# Mutational analysis of a minibinder against glycine cleavage system H protein

The starting design is a 65-residue minibinder whose two helices and connecting loop rest against glycine cleavage system H protein from Planctomycetota. All structures are computed, and every binding outcome is a prediction from the modeled interface, not a measurement.

Target sequence: MGIDESQRFEFAMGDFTAEFPTDRSYAKNHMWALCVQPDRWRFGLTAYAVRLLQDVYFLDWLVEPDSPVAHRAHIGSIESKKAESDLFSPVQGNLVAVNDLALSDPAIINADCYGEGWLIEIAATDEFAKVLLDPDQYADHLITAWDVAQKTIKGQANT

Starting design: QRRRRRRRGDDDDLEERLRAALYMMIQILFYLSDDDDDDGNEEEMKEAMERTMRQLKEIKNELNQ

The predicted pose of the binder on its target:
């Protein structure tokens, strides 16, 4: 998939450069958010989260479509060869869909995290979507999130 | 040369996996501790943070062994 520099921004994670589209919003839990219909938002993992996980092979949801979800509720988990992570709802709303393709073939998350590798869709009003960040705000968030992580690891280990 | 060091290669892979898990758990802690949100789930968030902190300490200890 070709990247047009006018359509994406970048963030360096050591020697790796992650890329992020500018056509969508972002959540602080490192999910992207695309408004696909009024009050309907599609979410998937950003390249930052995918880089930390790497080879994803398993996805498990604790919630079903047509269920309410609270902001930061524990809604599922994701596993990769390198790591496991709990997943939390990026917004308050109603879960309306999960991506069956990602459940049956989690590697699509690695192959196309911004497209076919989406995870969930949540019905959320503008009020509940206020927690979402625009691309510039997410770029600033990445700086802080990466710095916190590196300082925590280095402060406890001599690396 | 090749026999004993193959176990060392397995240790390097384990270390990489544990470091990745540590990064992921730190992101969860950072996210859940954000004071800008009023979710009304304070007790649930405290329990999730405690679980995460225990797992983080265990992973870090394995990294340092």
């Amino acid at each position: 998939m070709g990247i047009d520099e006018s359509q994406r921004f970048e963030f360096a994670m050591g020697d790796f450069t992650a890329e992020f589209p500018t056509d969508r919003s972002y959540a602080k839990n490192h999910m992207w958010a695309l408004c696909v219909q009024p009050d309907r938002w599609r979410f998937g993992l950003t390249a930052y989260a995918v880089r930390l996980l790497q080879d994803v092979y398993f996805l498990d949801w604790l919630v079903e479509p047509d269920s309410p979800v609270a902001h930061r509720a524990h809604i599922g988990s994701i596993e990769s060869k390198k790591a496991e992570s709990d997943l939390f709802s990026p917004v308050q709303g109603n879960l309306v869909a999960v991506n069956d393709l990602a459940l049956s073939d989690p590697a699509i998350i690695n192959a196309d995290c911004y497209g076919e590798g989406w995870l969930i869709e949540i019905a959320a009003t503008d009020e509940f979507a206020k927690v979402l960040l625009d691309p510039d705000q997410y770029a600033d968030h990445l700086i802080t999130a990466w710095d916190v992580a590196q300082k925590t690891i280095k402060g406890q280990a001599n690396t | 040369q090749r026999r004993r060091r193959r176990r060392r290669g397995d240790d390097d892979d384990l270390e990489e996996r544990l470091r990745a898990a540590l990064y992921m758990m730190i992101q969860i802690l950072f996210y859940l501790s954000d004071d800008d949100d009023d979710d009304g789930n304070e007790e649930e968030m405290k329990e999730a943070m405690e679980r995460t902190m225990r797992q983080l300490k265990e992973i870090k200890n394995e990294l340092n062994q």

Helix 1 supplies most of the interface. Its Asp13 and Glu16 pair with target Lys82, while its Tyr23, Met24 and Ile26 cover a nonpolar patch that includes target Leu52, Leu53, Ala149 and Ile153. The end of this helix and the loop meet target Lys28, Arg72 and Phe88, and helix 2 reaches target Arg72, Asp86 and Gln156.

All mutations are in the binder. Each variant is compared with its parent, the best design up to that point.

## Y31F and D34A

Binder Tyr31 lies against target Lys28, Asn29, Arg72 and Phe88 and hydrogen-bonds to the Ser89 backbone. Binder Asp34 forms a salt bridge with target Lys28 and a backbone hydrogen bond to Arg72. With Y31F and D34A, predicted affinity worsens sharply.

No reliable bound arrangement emerges. Losing the tyrosine hydroxyl, the aspartate charge or both may remove a polar anchor.

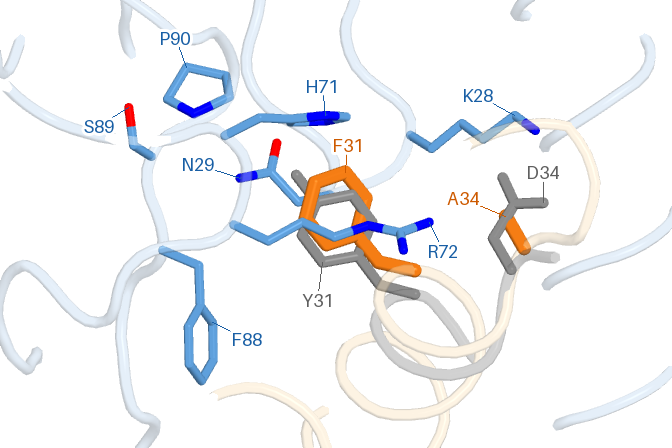
Y31F and D34A, with old side chains in gray, new ones in orange and target residues, including Lys28, Arg72, Phe88 and Ser89, in blue. Each close-up shows one of several predicted models, with close polar atoms joined by dashes; the text counts only contacts that most of the models share.

## M45R

Binder Met45, in helix 2, rests against target Arg72. Should M45R be made, recognition of the target is expected to continue essentially unaltered, and the parent stays.

The arginine keeps the contact but brings two positive charges together. Its long side chain may pack well enough to offset the repulsion.

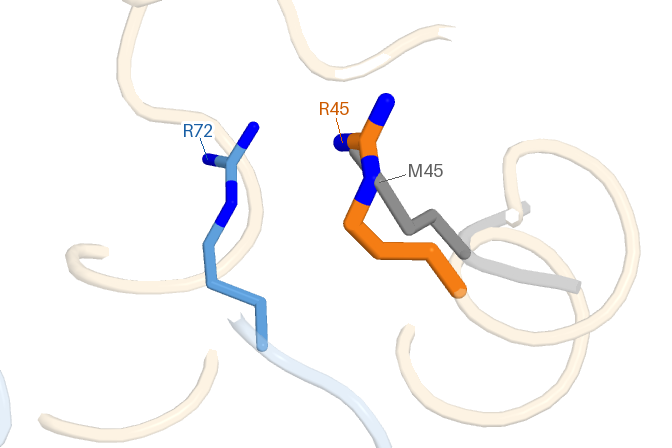
M45R beside target Arg72.

## F30M and D36Y

Binder Phe30 contacts target His141, Thr144 and Ala145, whereas Asp36 in the binder loop has no stable partner. With F30M and D36Y, the design is predicted to bind more tightly, and it becomes the parent.

Met30 meets target Thr144, Ala145 and Val148, and Tyr36 lies against target His71, Arg72 and Val131. Binder Asp38 gains a hydrogen bond to target His71, while binder Ile28 and Leu32 lose packing against target Ser85 and Arg72, respectively. The ring plausibly gives the loop a foothold, although either mutation could contribute.

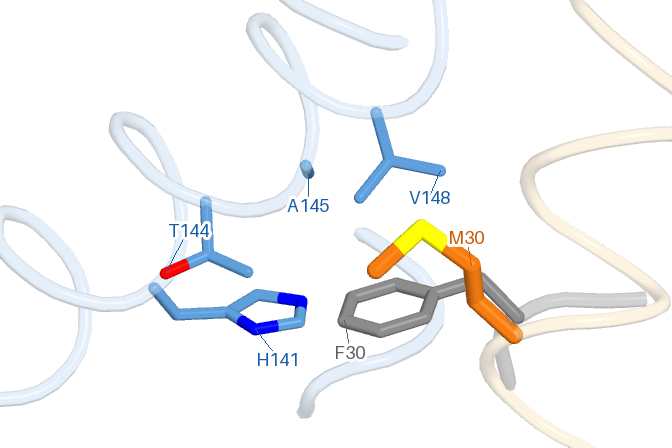
F30M with target His141, Thr144, Ala145 and Val148.

## I28M and D38N

Binder Ile28 touches target Phe88, and binder Asp38 hydrogen-bonds to target His71 and pairs with Arg72. Evaluated together, I28M and D38N hurt modeled binding.

Met28 keeps target Phe88 and adds Asn29, and binder Gln27 gains a hydrogen bond to the target Ala145 backbone. Asn38, however, holds no lasting contact. The loss of a negative charge beside target Arg72 may outweigh the additions.

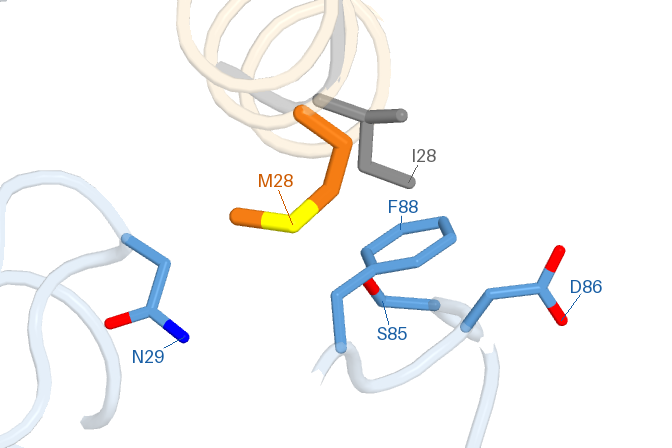
I28M with target Asn29, Ser85, Asp86 and Phe88.

## R19I and M45R

Binder Arg19 only grazes target Ile153, and binder Met45 still leans on target Arg72. If R19I and M45R are introduced, the target is expected to find the binder a tighter partner. Both are carried forward.

Ile19 remains peripheral, Arg45 again sits against the like-charged target Arg72, and binder Lys60 picks up contact with target Gln156. These contacts do not clearly explain the gain. M45R alone is neutral in the starting design, which hints at a role for R19I, but the parents differ.

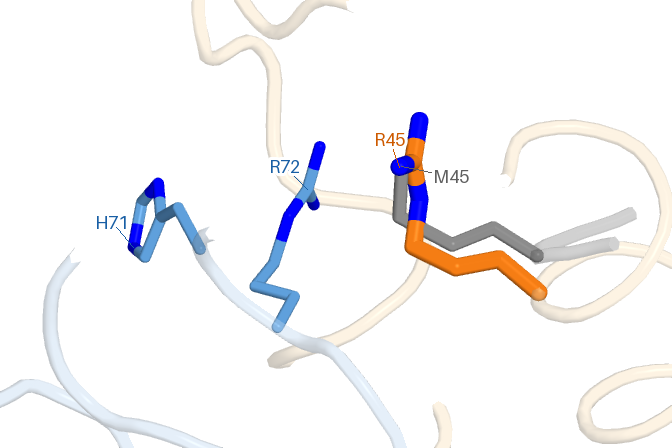
M45R with target His71 and Arg72.

## Y36S and K60N

Binder Tyr36 covers target His71, Arg72 and Val131, and binder Lys60 lies along target Gln156. In the modeled complex, Y36S with K60N is an affinity-reducing change.

Ser36 hydrogen-bonds to target Lys28, Asn60 to target Gln156, and binder Asp39 to target His71. Meanwhile, binder Tyr31 and Leu32 lose their hydrogen bonds to target His71 and Arg72. The new polar contacts apparently cannot replace the ring's packing and the bonds around it.

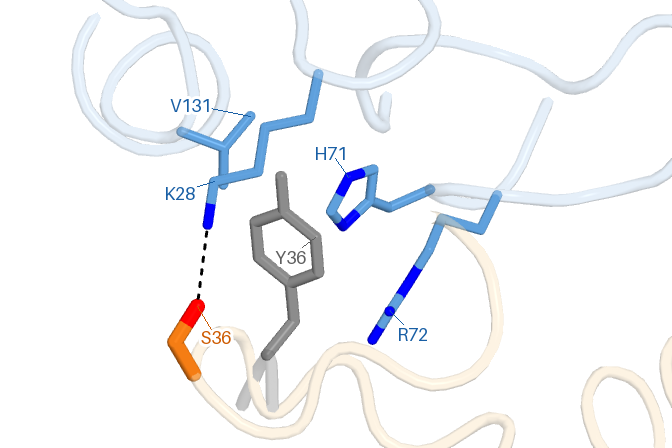
Y36S with target Lys28, His71, Arg72 and Val131.

## A20P and Y36D

Binder Ala20 touches target Lys82 from within helix 1, and binder Tyr36 occupies its site by target His71. With A20P and Y36D, computed affinity for the target worsens.

Pro20 retains the contact, while Asp36 trades the ring's packing for a salt bridge with target Lys28. That exchange may be unfavorable, and proline, which lacks a backbone amide hydrogen, may also strain the helix.

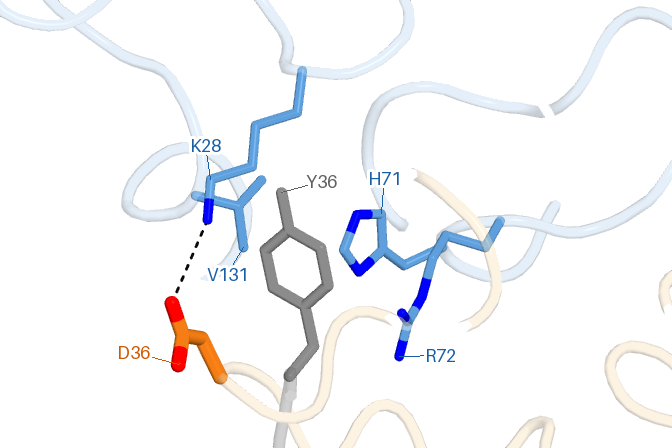
Y36D with target Lys28, His71, Arg72 and Val131.

## Y36D and A48M

Binder Ala48 contacts target Phe88, and binder Tyr36 spans target His71, Arg72 and Val131. Should Y36D and A48M be made, recognition is predicted to deteriorate.

Asp36 again pairs with target Lys28, and Met48 reaches target His74 as well as Phe88. The hydrogen bonds from binder Tyr31 and Leu32 to target His71 and Arg72 disappear, as does the salt bridge from binder Arg51 to target Asp86. A decline without proline adds to the suspicion that losing Tyr36 is costly.

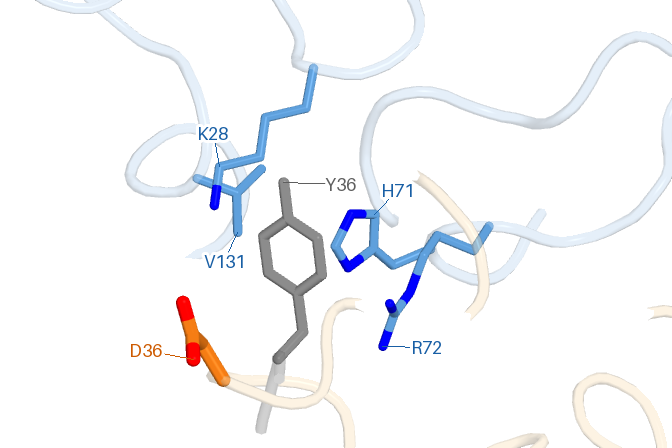
Y36D among target Lys28, His71, Arg72 and Val131.

## I19A and Y31L

Binder Ile19 brushes target Ile153. Binder Tyr31 nestles among target Lys28, Asn29, Arg72 and Phe88, hydrogen-bonding to His71, to the Ser89 backbone and, through its own backbone, to Arg72. With I19A and Y31L, the design is predicted to bind far more loosely than the parent.

The binder cannot be placed with confidence. Since Ile19 makes so little contact, the likelier cause is Leu31, which offers neither an aromatic face nor a hydroxyl.

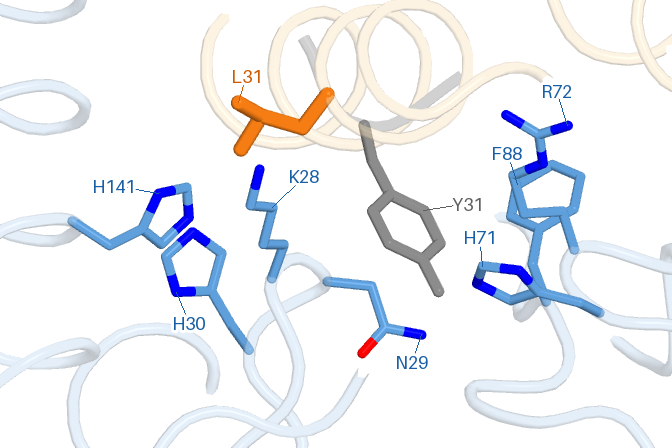
Y31L with target residues including Lys28, Asn29, His71, Arg72 and Phe88.

## M24L and E44Y

Binder Met24 sits against target Leu52, Leu53 and Ser85, while binder Glu44 scarcely reaches target His74. Evaluated as a pair, M24L and E44Y hurt predicted binding.

Leu24 keeps the same partners and Tyr44 finds no consistent one, so the contacts leave the decline unexplained. Branched leucine may fit less closely than flexible methionine.

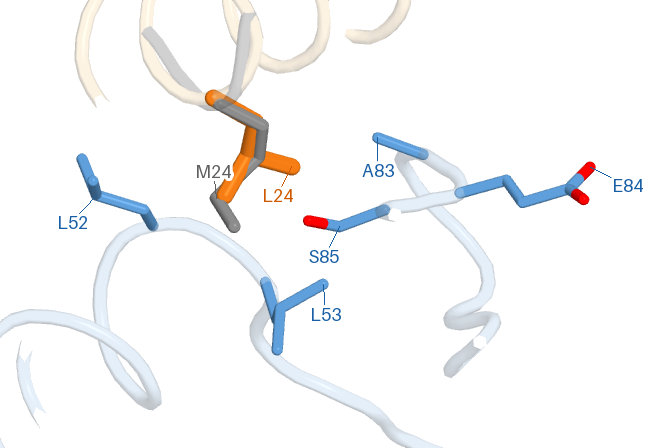
M24L with target Leu52, Leu53, Ala83, Glu84 and Ser85.

## D38E and R45K

Binder Asp38 engages target His71 and Arg72, and binder Arg45 lies against the latter. If D38E and R45K are introduced, the binder is expected to become a looser partner.

Glu38 disengages despite keeping its charge, which suggests that side-chain length matters here. Lys45 stays near the positive charge of target Arg72 without packing against it. Binder Leu32, Ala48 and Lys60 also lose interactions with target Arg72, Phe88 and Gln156, respectively.

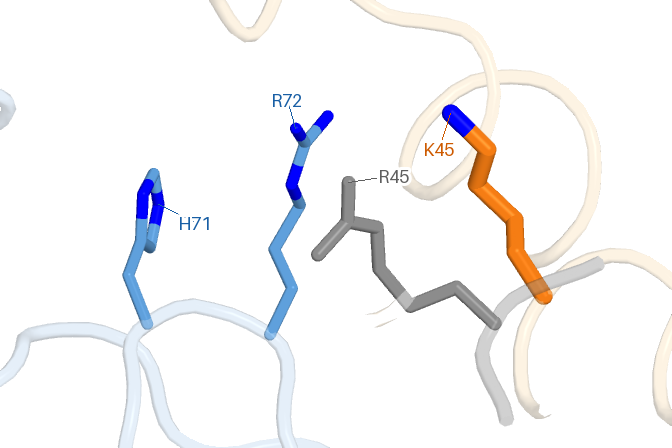
R45K with target His71 and Arg72.

## E16D and Y31E

Binder Glu16 forms a salt bridge with target Lys82, and binder Tyr31 combines packing against target Arg72 and Phe88 with hydrogen bonding. For the modeled complex, E16D with Y31E is a strongly affinity-reducing change.

No dependable binding geometry results. Aspartate has a shorter reach toward target Lys82, but phenylalanine, leucine and glutamate at binder position 31 all accompany large losses. This implicates Tyr31, although each variant carries a second mutation.

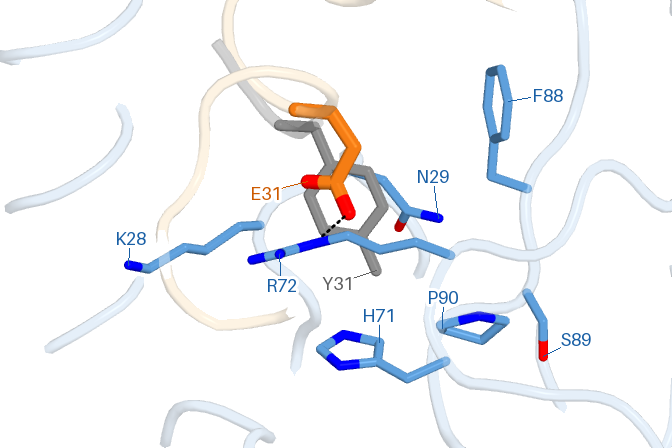
Y31E with target residues including Lys28, His71, Arg72, Phe88 and Ser89.

## K60S and N64L

Binder Lys60 rests on target Gln156, which binder Asn64 only skims. With K60S and N64L, predicted affinity is roughly maintained, and the parent is retained.

Ser60 keeps only a faint contact, while Leu64 settles against target Ala157. A small loss and a small gain may cancel.

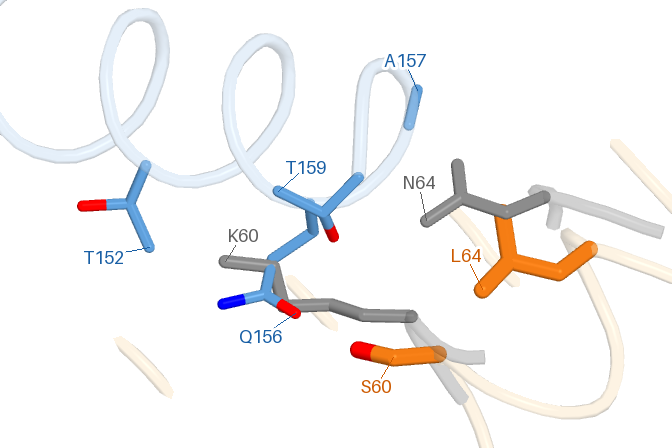
N64L and K60S with target Thr152, Gln156, Ala157 and Thr159.

## Y36D and K60L

Binder Tyr36 contacts target His71, Arg72 and Val131, and binder Lys60 contacts target Gln156. Should Y36D and K60L be made, modeled recognition deteriorates.

Leu60 preserves its contact, and Asp36 once more turns to target Lys28. Every variant that replaces Tyr36 falls behind regardless of its other mutation, suggesting that aromatic packing suits this site better than a short polar side chain.

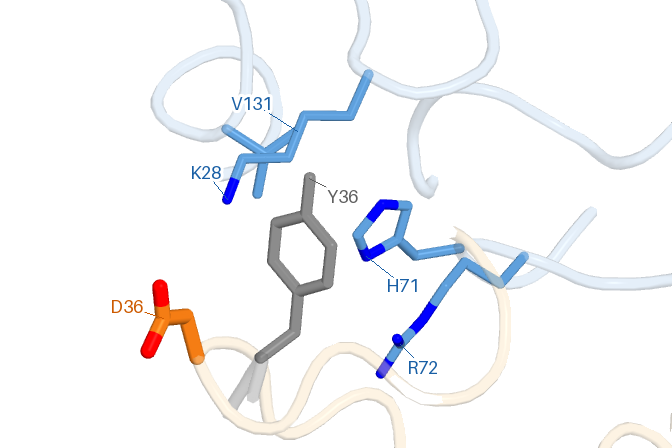
Y36D near target Lys28, His71, Arg72 and Val131.

## K60F

Binder Lys60, near the end of helix 2, touches target Gln156. With K60F, the design is predicted to bind more tightly, and it becomes the parent.

Phe60 covers target Thr152 as well as Gln156. The gain belongs to this mutation alone, probably because the broad, uncharged ring buries more of the target helix.

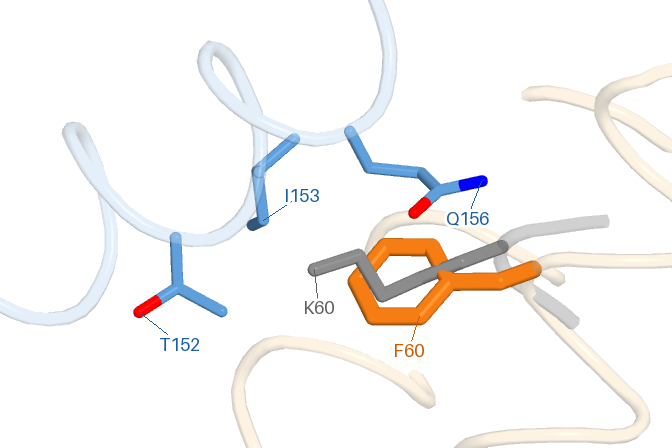
K60F with target Thr152, Ile153 and Gln156.

## Q1R

Binder Gln1 has no persistent contact with the target. On evaluation, Q1R neither helps nor hurts predicted binding, and it is not kept.

Arg1 is likewise unengaged, as might be expected of a free terminus. Binder Phe60 shifts from target Thr152 to Ile153 without evident consequence.

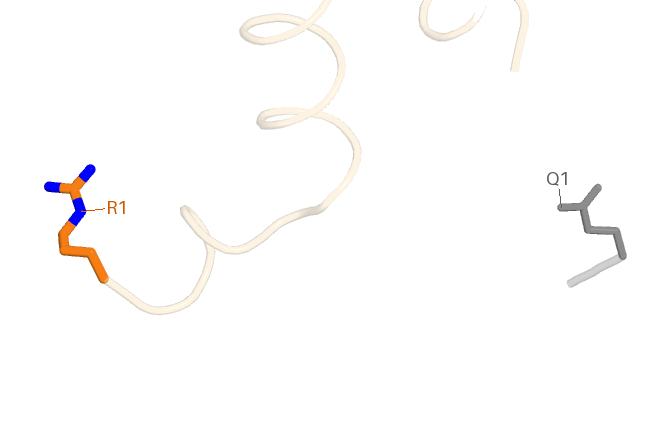
Q1R, with the old binder overlaid on the new pose and no target residue close enough to draw.

## The best design and what the target favors

Best design: QRRRRRRRGDDDDLEERLIAALYMMIQILMYLSDDYDDDGNEEERKEAMERTMRQLKEIFNELNQ

This design carries R19I, F30M, D36Y, M45R and K60F. Its interface is modeled with confidence, and it is predicted to bind far better than the starting design.

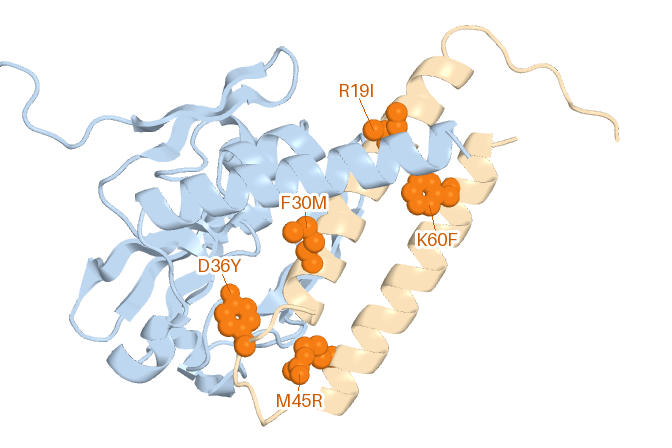
The whole final complex, with the target in pale blue, the binder in pale orange and side chains that differ from the start as orange spheres.

The predictions favor a binder that surrounds target His71, Arg72 and Phe88 with aromatic packing and well-placed polar groups. On the binder, this means tyrosine at 31 for its ring and hydroxyl, tyrosine at 36 for packing, and aspartates at 34 and 38 to pair with target Lys28 and Arg72. These preferences are inferred from paired mutations.

Along helix 1, the favored design keeps Glu16 opposite target Lys82, with binder Tyr23, Met24, Ile26 and Met30 over the largely nonpolar target surface. Phenylalanine at binder position 60 extends the packing and is the only gain traced to a single mutation.

The predictions argue most strongly against replacing binder Tyr31. They also disfavor short polar residues at 36, even when these form new bonds, and, less certainly, proline within helix 1 or seemingly conservative substitutes for binder Asp38 and Met24.